A tyrosine flanked by valine and leucine side chains marks a binding site on the strands of coenzyme PQQ synthesis protein D (PqqD) from Rhodobacterales. A 90-residue minibinder met this target mainly through its second and third helices.

Target sequence: MSKRYKTAGPDIVHEKFGDDLVVLNLASGQYFGLNTTGATLWEALIAGHSAAQIGADADTSTTAQAFADHLQNLNLIEIDESVADGAAYTQISLNEVPVIEVYDDLADLIVADPIHDVDAEAGWPKAPAEQS

Starting binder: QSLKEKYKKLEKKFEKQKKEVLKEYKKYGLDTKEAEEQFEERFKYFKKIFEEYEKSKNKKRGYVLFLLVYVAKMRIVKKYEKKLIKKLKQ

A model of the two together, with the target as the first chain:
């Protein structure tokens, strides 16, 4: 069965800065940095593509699924059981291992009242770099 | 464009959005005191973030600090826009 994903909730904020993807968990105070391969997989997964759709070969699909499991274990994505459309994905082969790094040195700022004293639904729908 | 320049642009956008929200409140005779206080708290928070950014030697840490400013800006502006719409429907 092909698993499909979405971000784990409105407290998961993510954005791409050039080739770098950062993910911010407003609830835990953790932030995450993804390498280019991880960012590619992140974007495909949260767009609703399964690991089987993403990989051009079995090794890539296996790597994508392992990465998705890791992201789920970090509470960044969750299974989306909604009916997915049939949107095509241009399959890829990976040259690098996807990497996600976890940081907690800004936790006090991330969980501070100015972020959390308002409705989380009014959160972040668009990338700030997109709106330059 | 450097991340520092992106910070400055975001701060200018926030000032503009703050002024527009408060102008709409005044236009409809609504009290602005709470909103002004909350916007001021965000500026203090942005100062703390900028101080942390100046210490930063990790590129991803700088990106996260920028994202915090953007989230704080978006949430407070949208809060007061929603409050305005709700008041006008009464």
């Amino acid at each position: 069965m092909s698993k499909r994903y979405k971000t784990a909730g409105p407290d998961i904020v993510h954005e791409k800065f050039g080739d770098d993807l950062v993910v911010l968990n407003l609830a835990s105070g953790q932030y995450f940095g993804l390498n280019t391969t991880g960012a590619t997989l992140w974007e495909a997964l949260i767009a609703g593509h399964s690991a089987a759709q993403i990989g051009a070969d079995a090794d890539t699909s296996t790597t994508a699924q392992a990465f998705a499991d890791h992201l789920q274990n970090l509470n960044l994505i969750e299974i989306d059981e909604s009916v997915a459309d049939g949107a095509a994905y241009t399959q890829i082969s990976l040259n690098e291992v996807p990497v996600i790094e976890v940081y907690d040195d800004l936790a006090d700022l991330i969980v501070a009242d100015p972020i959390h004293d308002v409705d989380a639904e009014a959160g972040w729908p668009k990338a700030p770099a997109e709106q330059s | 464009q450097s991340l520092k320049e992106k910070y400055k642009k975001l701060e200018k956008k926030f000032e503009k959005q703050k002024k527009e929200v408060l102008k709409e409140y005044k236009k409809y005779g609504l009290d602005t005191k709470e909103a002004e206080e909350q916007f001021e708290e965000r500026f203090k928070y942005f100062k703390k973030i900028f101080e942390e950014y100046e210490k930063s030697k990790n590129k991803k840490r700088g990106y996260v600090l920028f994202l915090l400013v953007y989230v704080a800006k978006m949430r407070i502006v949208k809060k007061y826009e929603k409050k305005l719409i709700k008041k006008l429907k009464q």

All structures here were predicted, and all outcomes were computed from their interfaces rather than measured. Each mutant was made from the template, meaning the best design so far, and compared with it. Swaps always name binder residues, and were dropped unless noted.

## Mutant 1

R42->L replaced a helix 2 arginine that hydrogen-bonded to the target's P114 backbone and paired with its D117. L65->V shortened a helix 3 leucine resting on target L106. Together they made for a far worse predicted binder. No reliable pose emerged, so lost polar bonds and looser packing are only possible explanations.

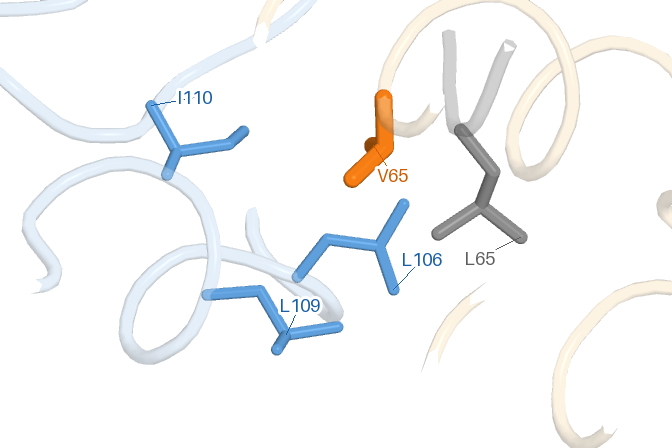
L65->V laid onto the template's pose, with the old side chain gray, the new one orange, and target L106, L109 and I110 blue. Each close-up shows one of several predicted models, with close polar atoms joined by dashes; the text counts only contacts that most of the models share.

## Mutant 2

In helix 3, K60->N replaced a lysine salt-bridged to target D20, and L67->V trimmed a leucine touching target V13, E15, L24 and W124. For predicted binding, the pair was harmful. N60 hydrogen-bonded to target Y103, while V67 gained target F17 but lost V13 and W124. Either the missing charge or the shorter reach could be responsible.

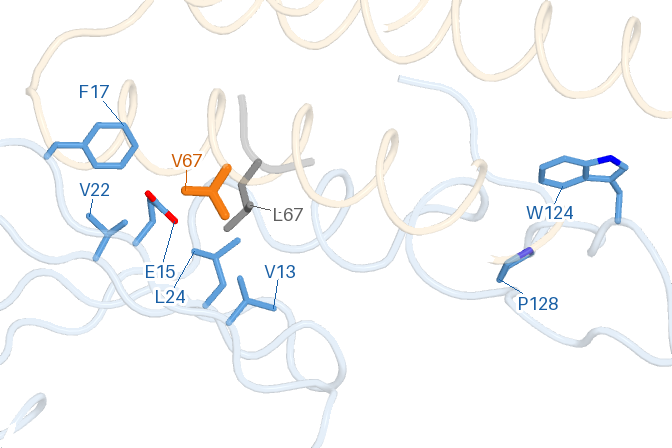
L67->V among target V13, E15, F17, L24 and W124.

## Mutant 3

V64->T added a hydroxyl where helix 3 met target V22, Y31 and L106, and L67->F enlarged the leucine against target V13 and L24. Predicted affinity fell sharply relative to the template. The binder could not be placed with confidence; this largely nonpolar patch may have resisted the hydroxyl, the ring or both.

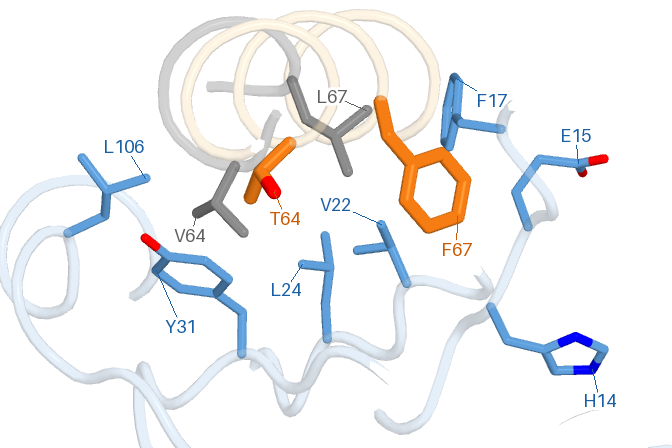
V64->T and L67->F near target F17, V22, L24 and Y31.

## Mutant 4

V64->A shrank the same valine facing target V22, Y31 and L106, while F66->Y altered a helix 3 ring touching target F17 and P128. The swaps strengthened modelled binding, and this mutant became the template. A64 retained only target Y31, Y66 stayed on target F17, and binder L67 gained target H14. Alanine may let the helix settle closer, though neither swap was tested alone.

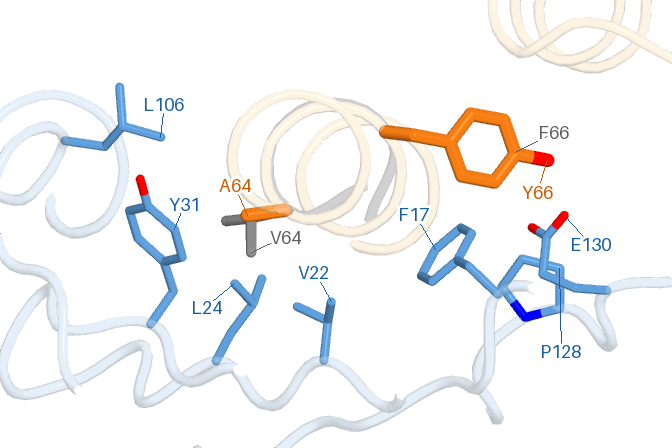
V64->A and F66->Y with target F17, V22, Y31 and P128.

## Mutant 5

Q38->H changed a helix 2 residue grazing target D117. R75->I replaced a helix 3 arginine that bonded to the target's I115 backbone and touched its V118. The variant showed poorer predicted binding. H38 had no stable partner, and I75 met target V118, W124 and P125 in a shifted pose. Binder positions 42, 45 and 75 lost hydrogen bonds to the target backbone, probably outweighing the new packing.

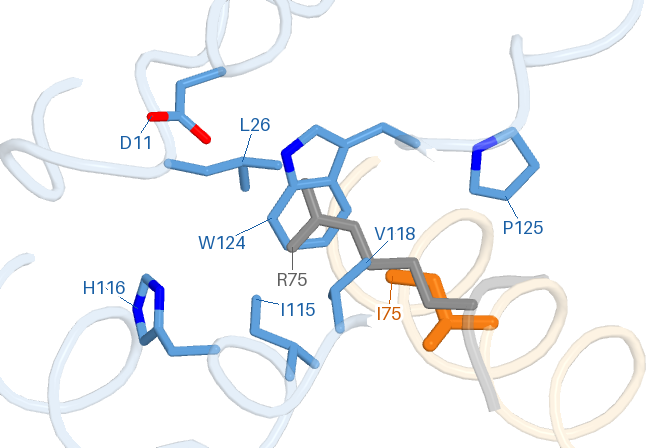
R75->I beside target I115, V118, W124 and P125.

## Mutant 6

R61->M removed a helix 3 charge paired with target D105, on a side chain lying along target Y31 and L106. L67->H put a polar ring where leucine met target V13, H14, E15 and L24. Swapped into the template, they severely impaired computed binding. The pose was uncertain, but losing a salt bridge and burying histidine could each be costly.

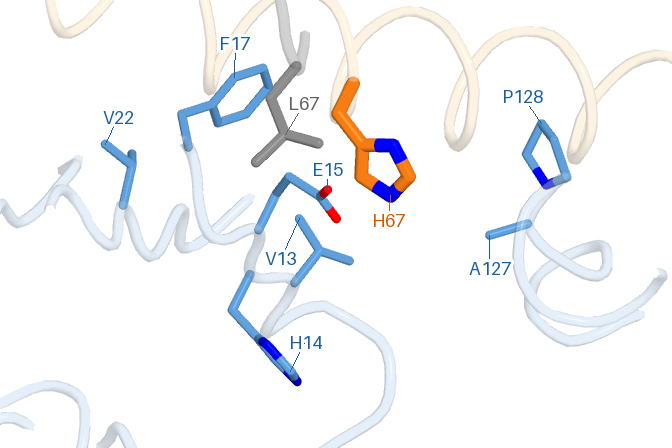
L67->H near target V13, H14, E15 and F17.

## Mutant 7

L67->I reshaped that leucine on the target's strands, and R75->K replaced the arginine bonded to the target's I115 backbone. The predicted result was an essentially unchanged binder. In a shifted pose, I67 kept target V13, E15 and L24, and K75 formed a salt bridge with target D113. Preserving hydrophobic size at one position and charge at the other apparently sufficed.

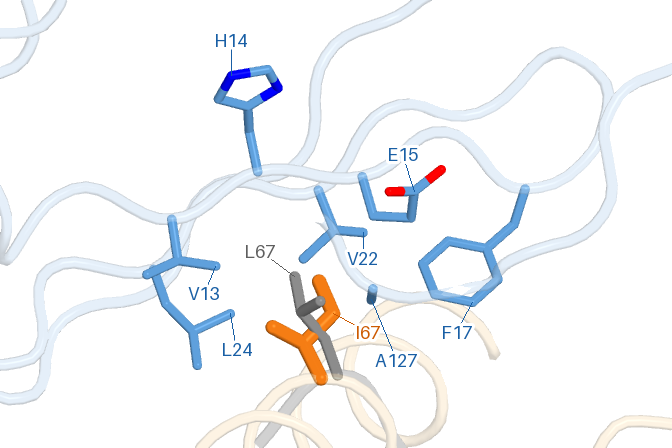
L67->I among target V13, E15, F17, V22 and L24.

## Mutant 8

A64->Y put a large ring in place of the methyl on target Y31, and K82->R changed a helix 3 lysine that just brushed target A122. For modelled binding, this was very harmful. No dependable pose was found. Crowding at position 64, in the middle of the interface, seems likelier than trouble from the conservative swap at its edge.

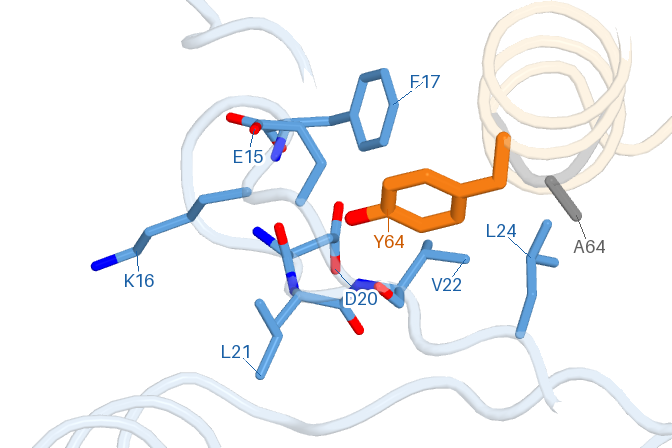
A64->Y laid onto the template's pose, near target F17, D20, V22 and L24.

## Mutant 9

Y45->I replaced a helix 2 tyrosine that bonded to the target's L109 backbone and lay against its L109, A112 and P114. A64->Y again enlarged the alanine on target Y31. Expected affinity dropped steeply, and the pose was unresolved. The recurrence casts suspicion on tyrosine at 64, although losing Y45 may also have mattered.

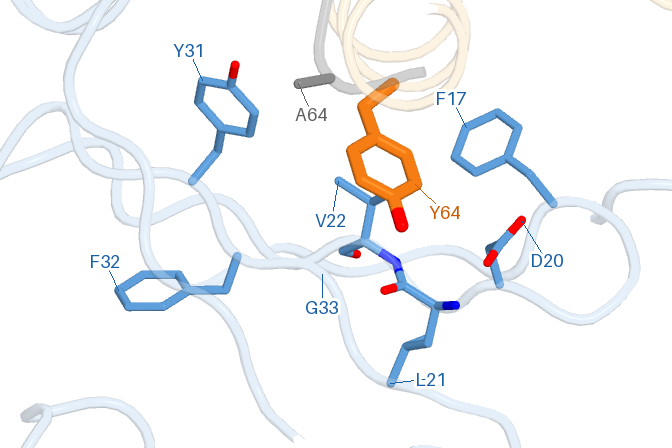
A64->Y overlaid on the template's pose, near target V22, Y31, F32 and G33.

## Mutant 10

K6->E reversed a helix 1 charge with no lasting target contact, and R61->Y replaced the arginine paired with target D105. The swaps greatly weakened predicted binding. The pose shifted, bringing E6 to target F17 and Y61 to target G33 and Y103. Losing the arginine's salt bridge and packing is a plausible cause; binder Y45 also lost its hydrogen bond.

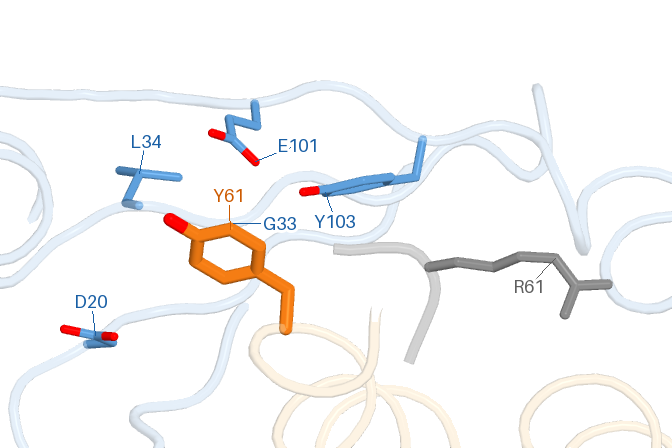
R61->Y near target G33 and Y103, with the old binder laid onto the new pose.

## Mutant 11

L67->Y and L68->F enlarged adjacent helix 3 leucines, the first on target V13, H14, E15 and L24, the second on target L24, L109, I110 and I115. The variant showed far poorer computed binding. Y67 bonded to the target's H14 backbone but left its L24, and F68 met target L24, I110 and D113. Rigid rings may fit here too poorly for a new hydrogen bond to compensate.

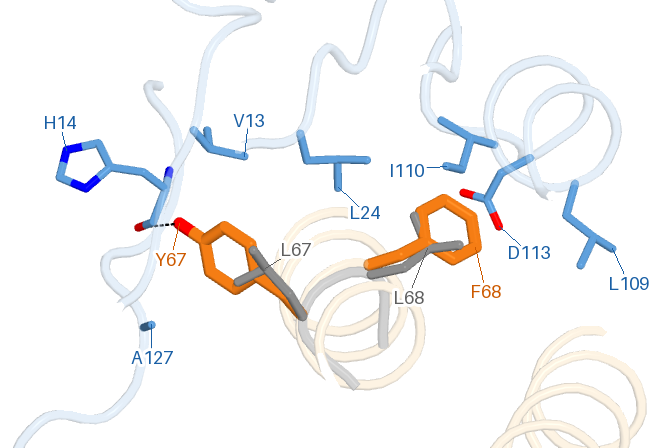
L67->Y and L68->F with target H14, L24, I110 and D113.

## Mutant 12

K60->T removed a lysine paired with target D20 and E101, and Y63->R replaced a helix 3 ring on target F17, D20 and V22. In the template, these swaps did not appreciably alter predicted binding. T60 settled against target Y31 and Y103, while R63 kept target F17 and V22 and paired with D20. The relocated salt bridge may have balanced the loss.

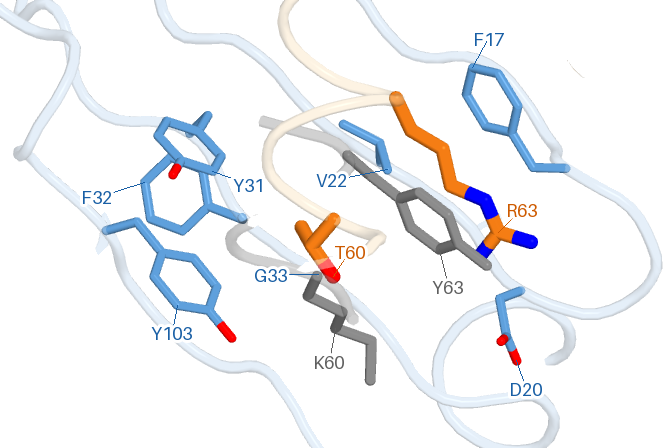
K60->T and Y63->R with target F17, D20, Y31 and Y103.

## Mutant 13

A64->H enlarged the alanine on target Y31, and L65->F the leucine on target L106. They made for a worse predicted binder. It adopted a different pose, with H64 on target V13 and L26, and F65 on target E15 and F17. The original arrangement probably could not accommodate the added bulk.

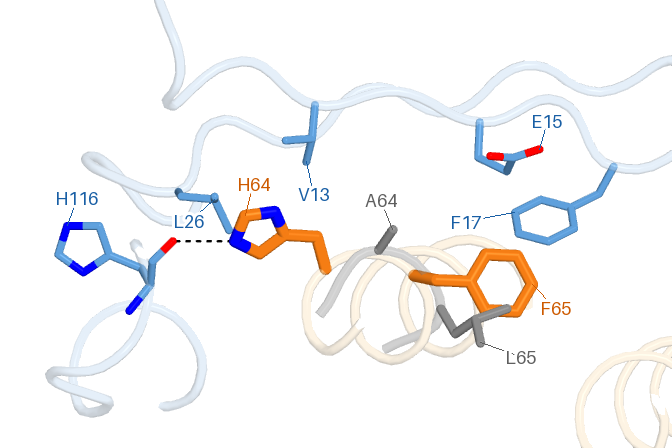
A64->H and L65->F near target V13, E15, F17 and L26, with the old binder laid onto the new pose.

## Mutant 14

R42->Y replaced the arginine holding target P114 and D117, and Y63->R the ring over target F17, D20 and V22. For modelled binding, the pair was largely inconsequential. The pose shifted, Y42 found no steady partner, and R63 again paired with target D20. That gain may have offset a loss, or R42 may have contributed little.

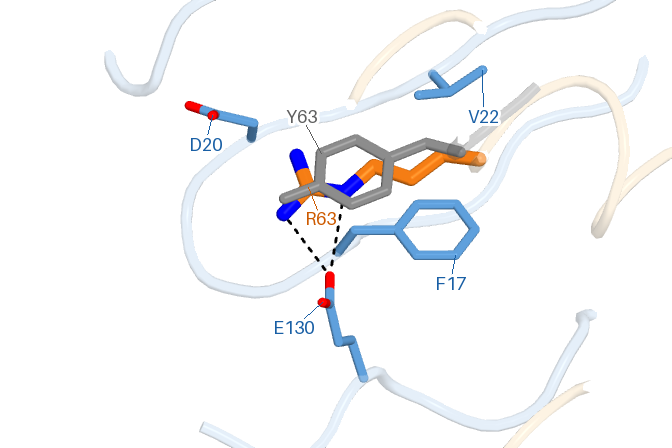
Y63->R beside target F17, D20 and V22.

## Mutant 15

R42->V shortened the same arginine at target P114 and D117, and E52->L replaced a helix 2 glutamate against target L109. Computed affinity decreased relative to the template. V42 only skimmed target I115, and L52 hardly reached target L109. Binder Y45 also lost its hydrogen bond, so polar contacts were apparently surrendered for little packing.

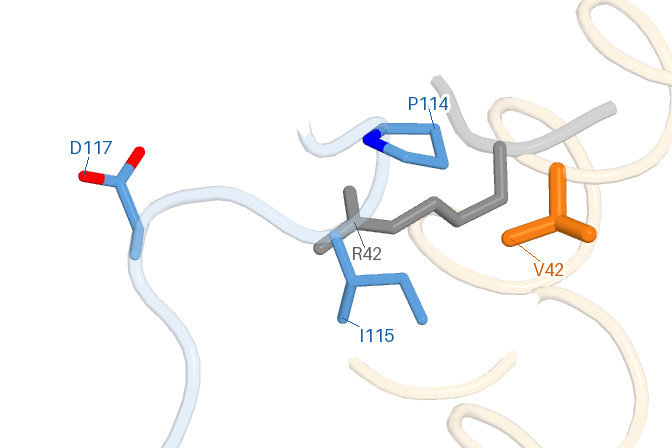
R42->V near target P114, I115 and D117.

## Mutant 16

R42->Q substituted a neutral amide for the arginine at target P114 and D117, while I76->T changed a helix 3 residue with no regular target contact. The swaps strengthened predicted binding and entered the template. Q42 hydrogen-bonded to target D113 and the I115 backbone, T76 touched target I115, and binder Y45 gained a bond to the target's I110 backbone. Glutamine, which both donates and accepts hydrogen bonds, may suit this loop, but its effect cannot be separated from that of T76.

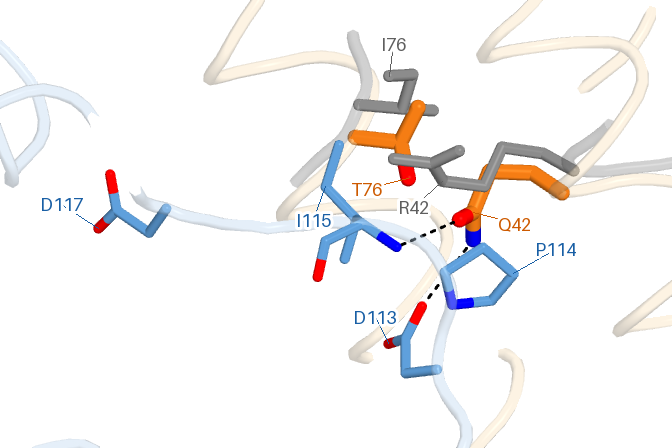
R42->Q and I76->T with target D113, P114 and I115.

## Mutant 17

K60->T replaced a lysine that now touched only target G33, and Y70->E changed a helix 3 tyrosine lacking a stable partner. The variant showed better modelled binding and became the template. T60 again met target Y31 and Y103, perhaps helping because the lysine no longer had salt bridges to lose. E70 sat near the like-charged target E15, which does not explain a gain, and neither swap was isolated.

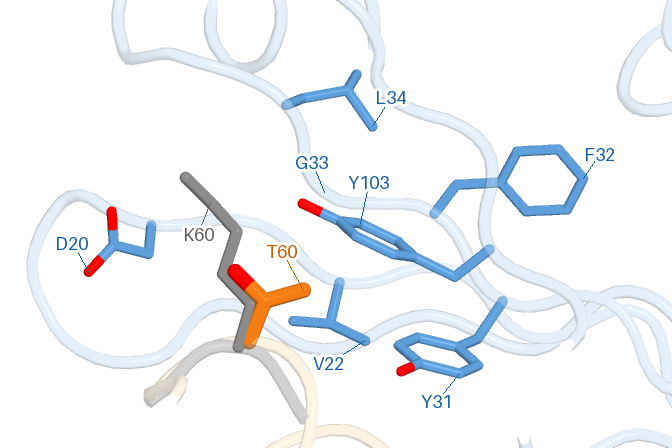
K60->T among target Y31, G33 and Y103.

## Mutant 18

L68->F enlarged the leucine on target L24 and I110, and K79->F replaced a helix 3 lysine against target I115. Introduced into the template, they impaired predicted binding. F68 added target L26 and F79 moved to target A122, while binder Q42 lost target D113 and P114. The rings may have loosened the hold on that loop.

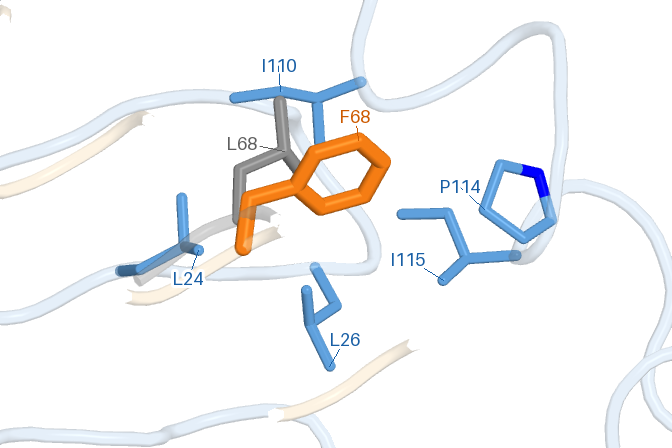
L68->F beside target L24, L26 and I110.

## Mutant 19

Y45->H shortened the tyrosine bonded to the target's L109 and I110 backbone, and L68->F again replaced the leucine on target L24 and I110. The pair made for a far worse predicted binder. In a shifted pose, H45 bonded to target D113 instead, F68 spread to target L26, D113 and I115, and binder Q42 lost its bond to D113. Histidine probably lacked tyrosine's reach, compounding any cost of F68.

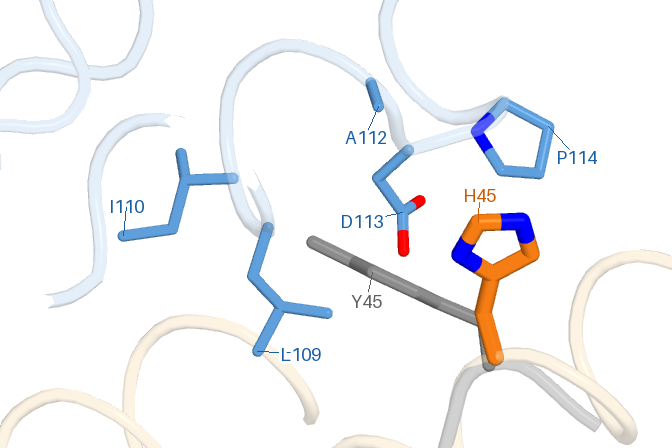
Y45->H near target L109, I110, D113 and P114.

## The resulting design

Mutant 17 was the best overall, carrying R42->Q, K60->T, V64->A, F66->Y, Y70->E and I76->T. Its predicted binding was far better than the starting binder's, and its interface was modelled with confidence.

Final sequence: QSLKEKYKKLEKKFEKQKKEVLKEYKKYGLDTKEAEEQFEEQFKYFKKIFEEYEKSKNKTRGYALYLLVEVAKMRTVKKYEKKLIKKLKQ

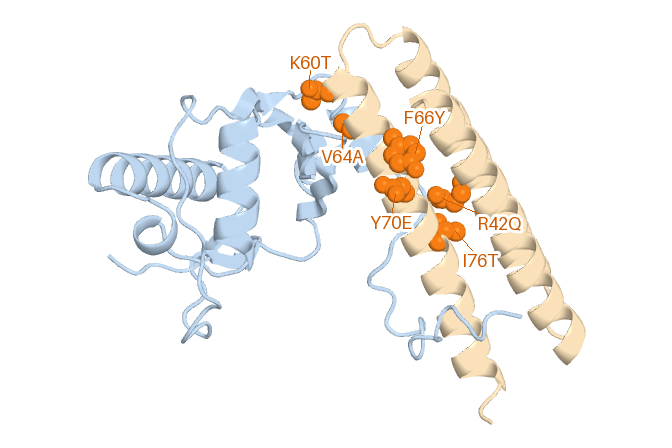
The whole final complex, with the target pale blue, the binder pale orange and side chains changed from the start as orange spheres.

## What this target wants

Because swaps came in pairs, preferences at single positions are inferences. Against the target's strands, the predictions favor a compact nonpolar helix face: alanine at binder position 64, leucine or isoleucine at 67, and leucines at 65 and 68, which reach target L106 and I110. Around this core they favor R61 paired with target D105, T60 against target Y31 and Y103, Y66 on target F17, and tyrosine or arginine at 63.

Along target L109 to I115, they favor side chains that combine packing with hydrogen bonds, notably binder Y45 and Q42, with T76 nearby and a positive charge kept at 75. They disfavor rings at binder positions 64, 67 and 68, aliphatic residues at 42, and the loss of Y45 or R61.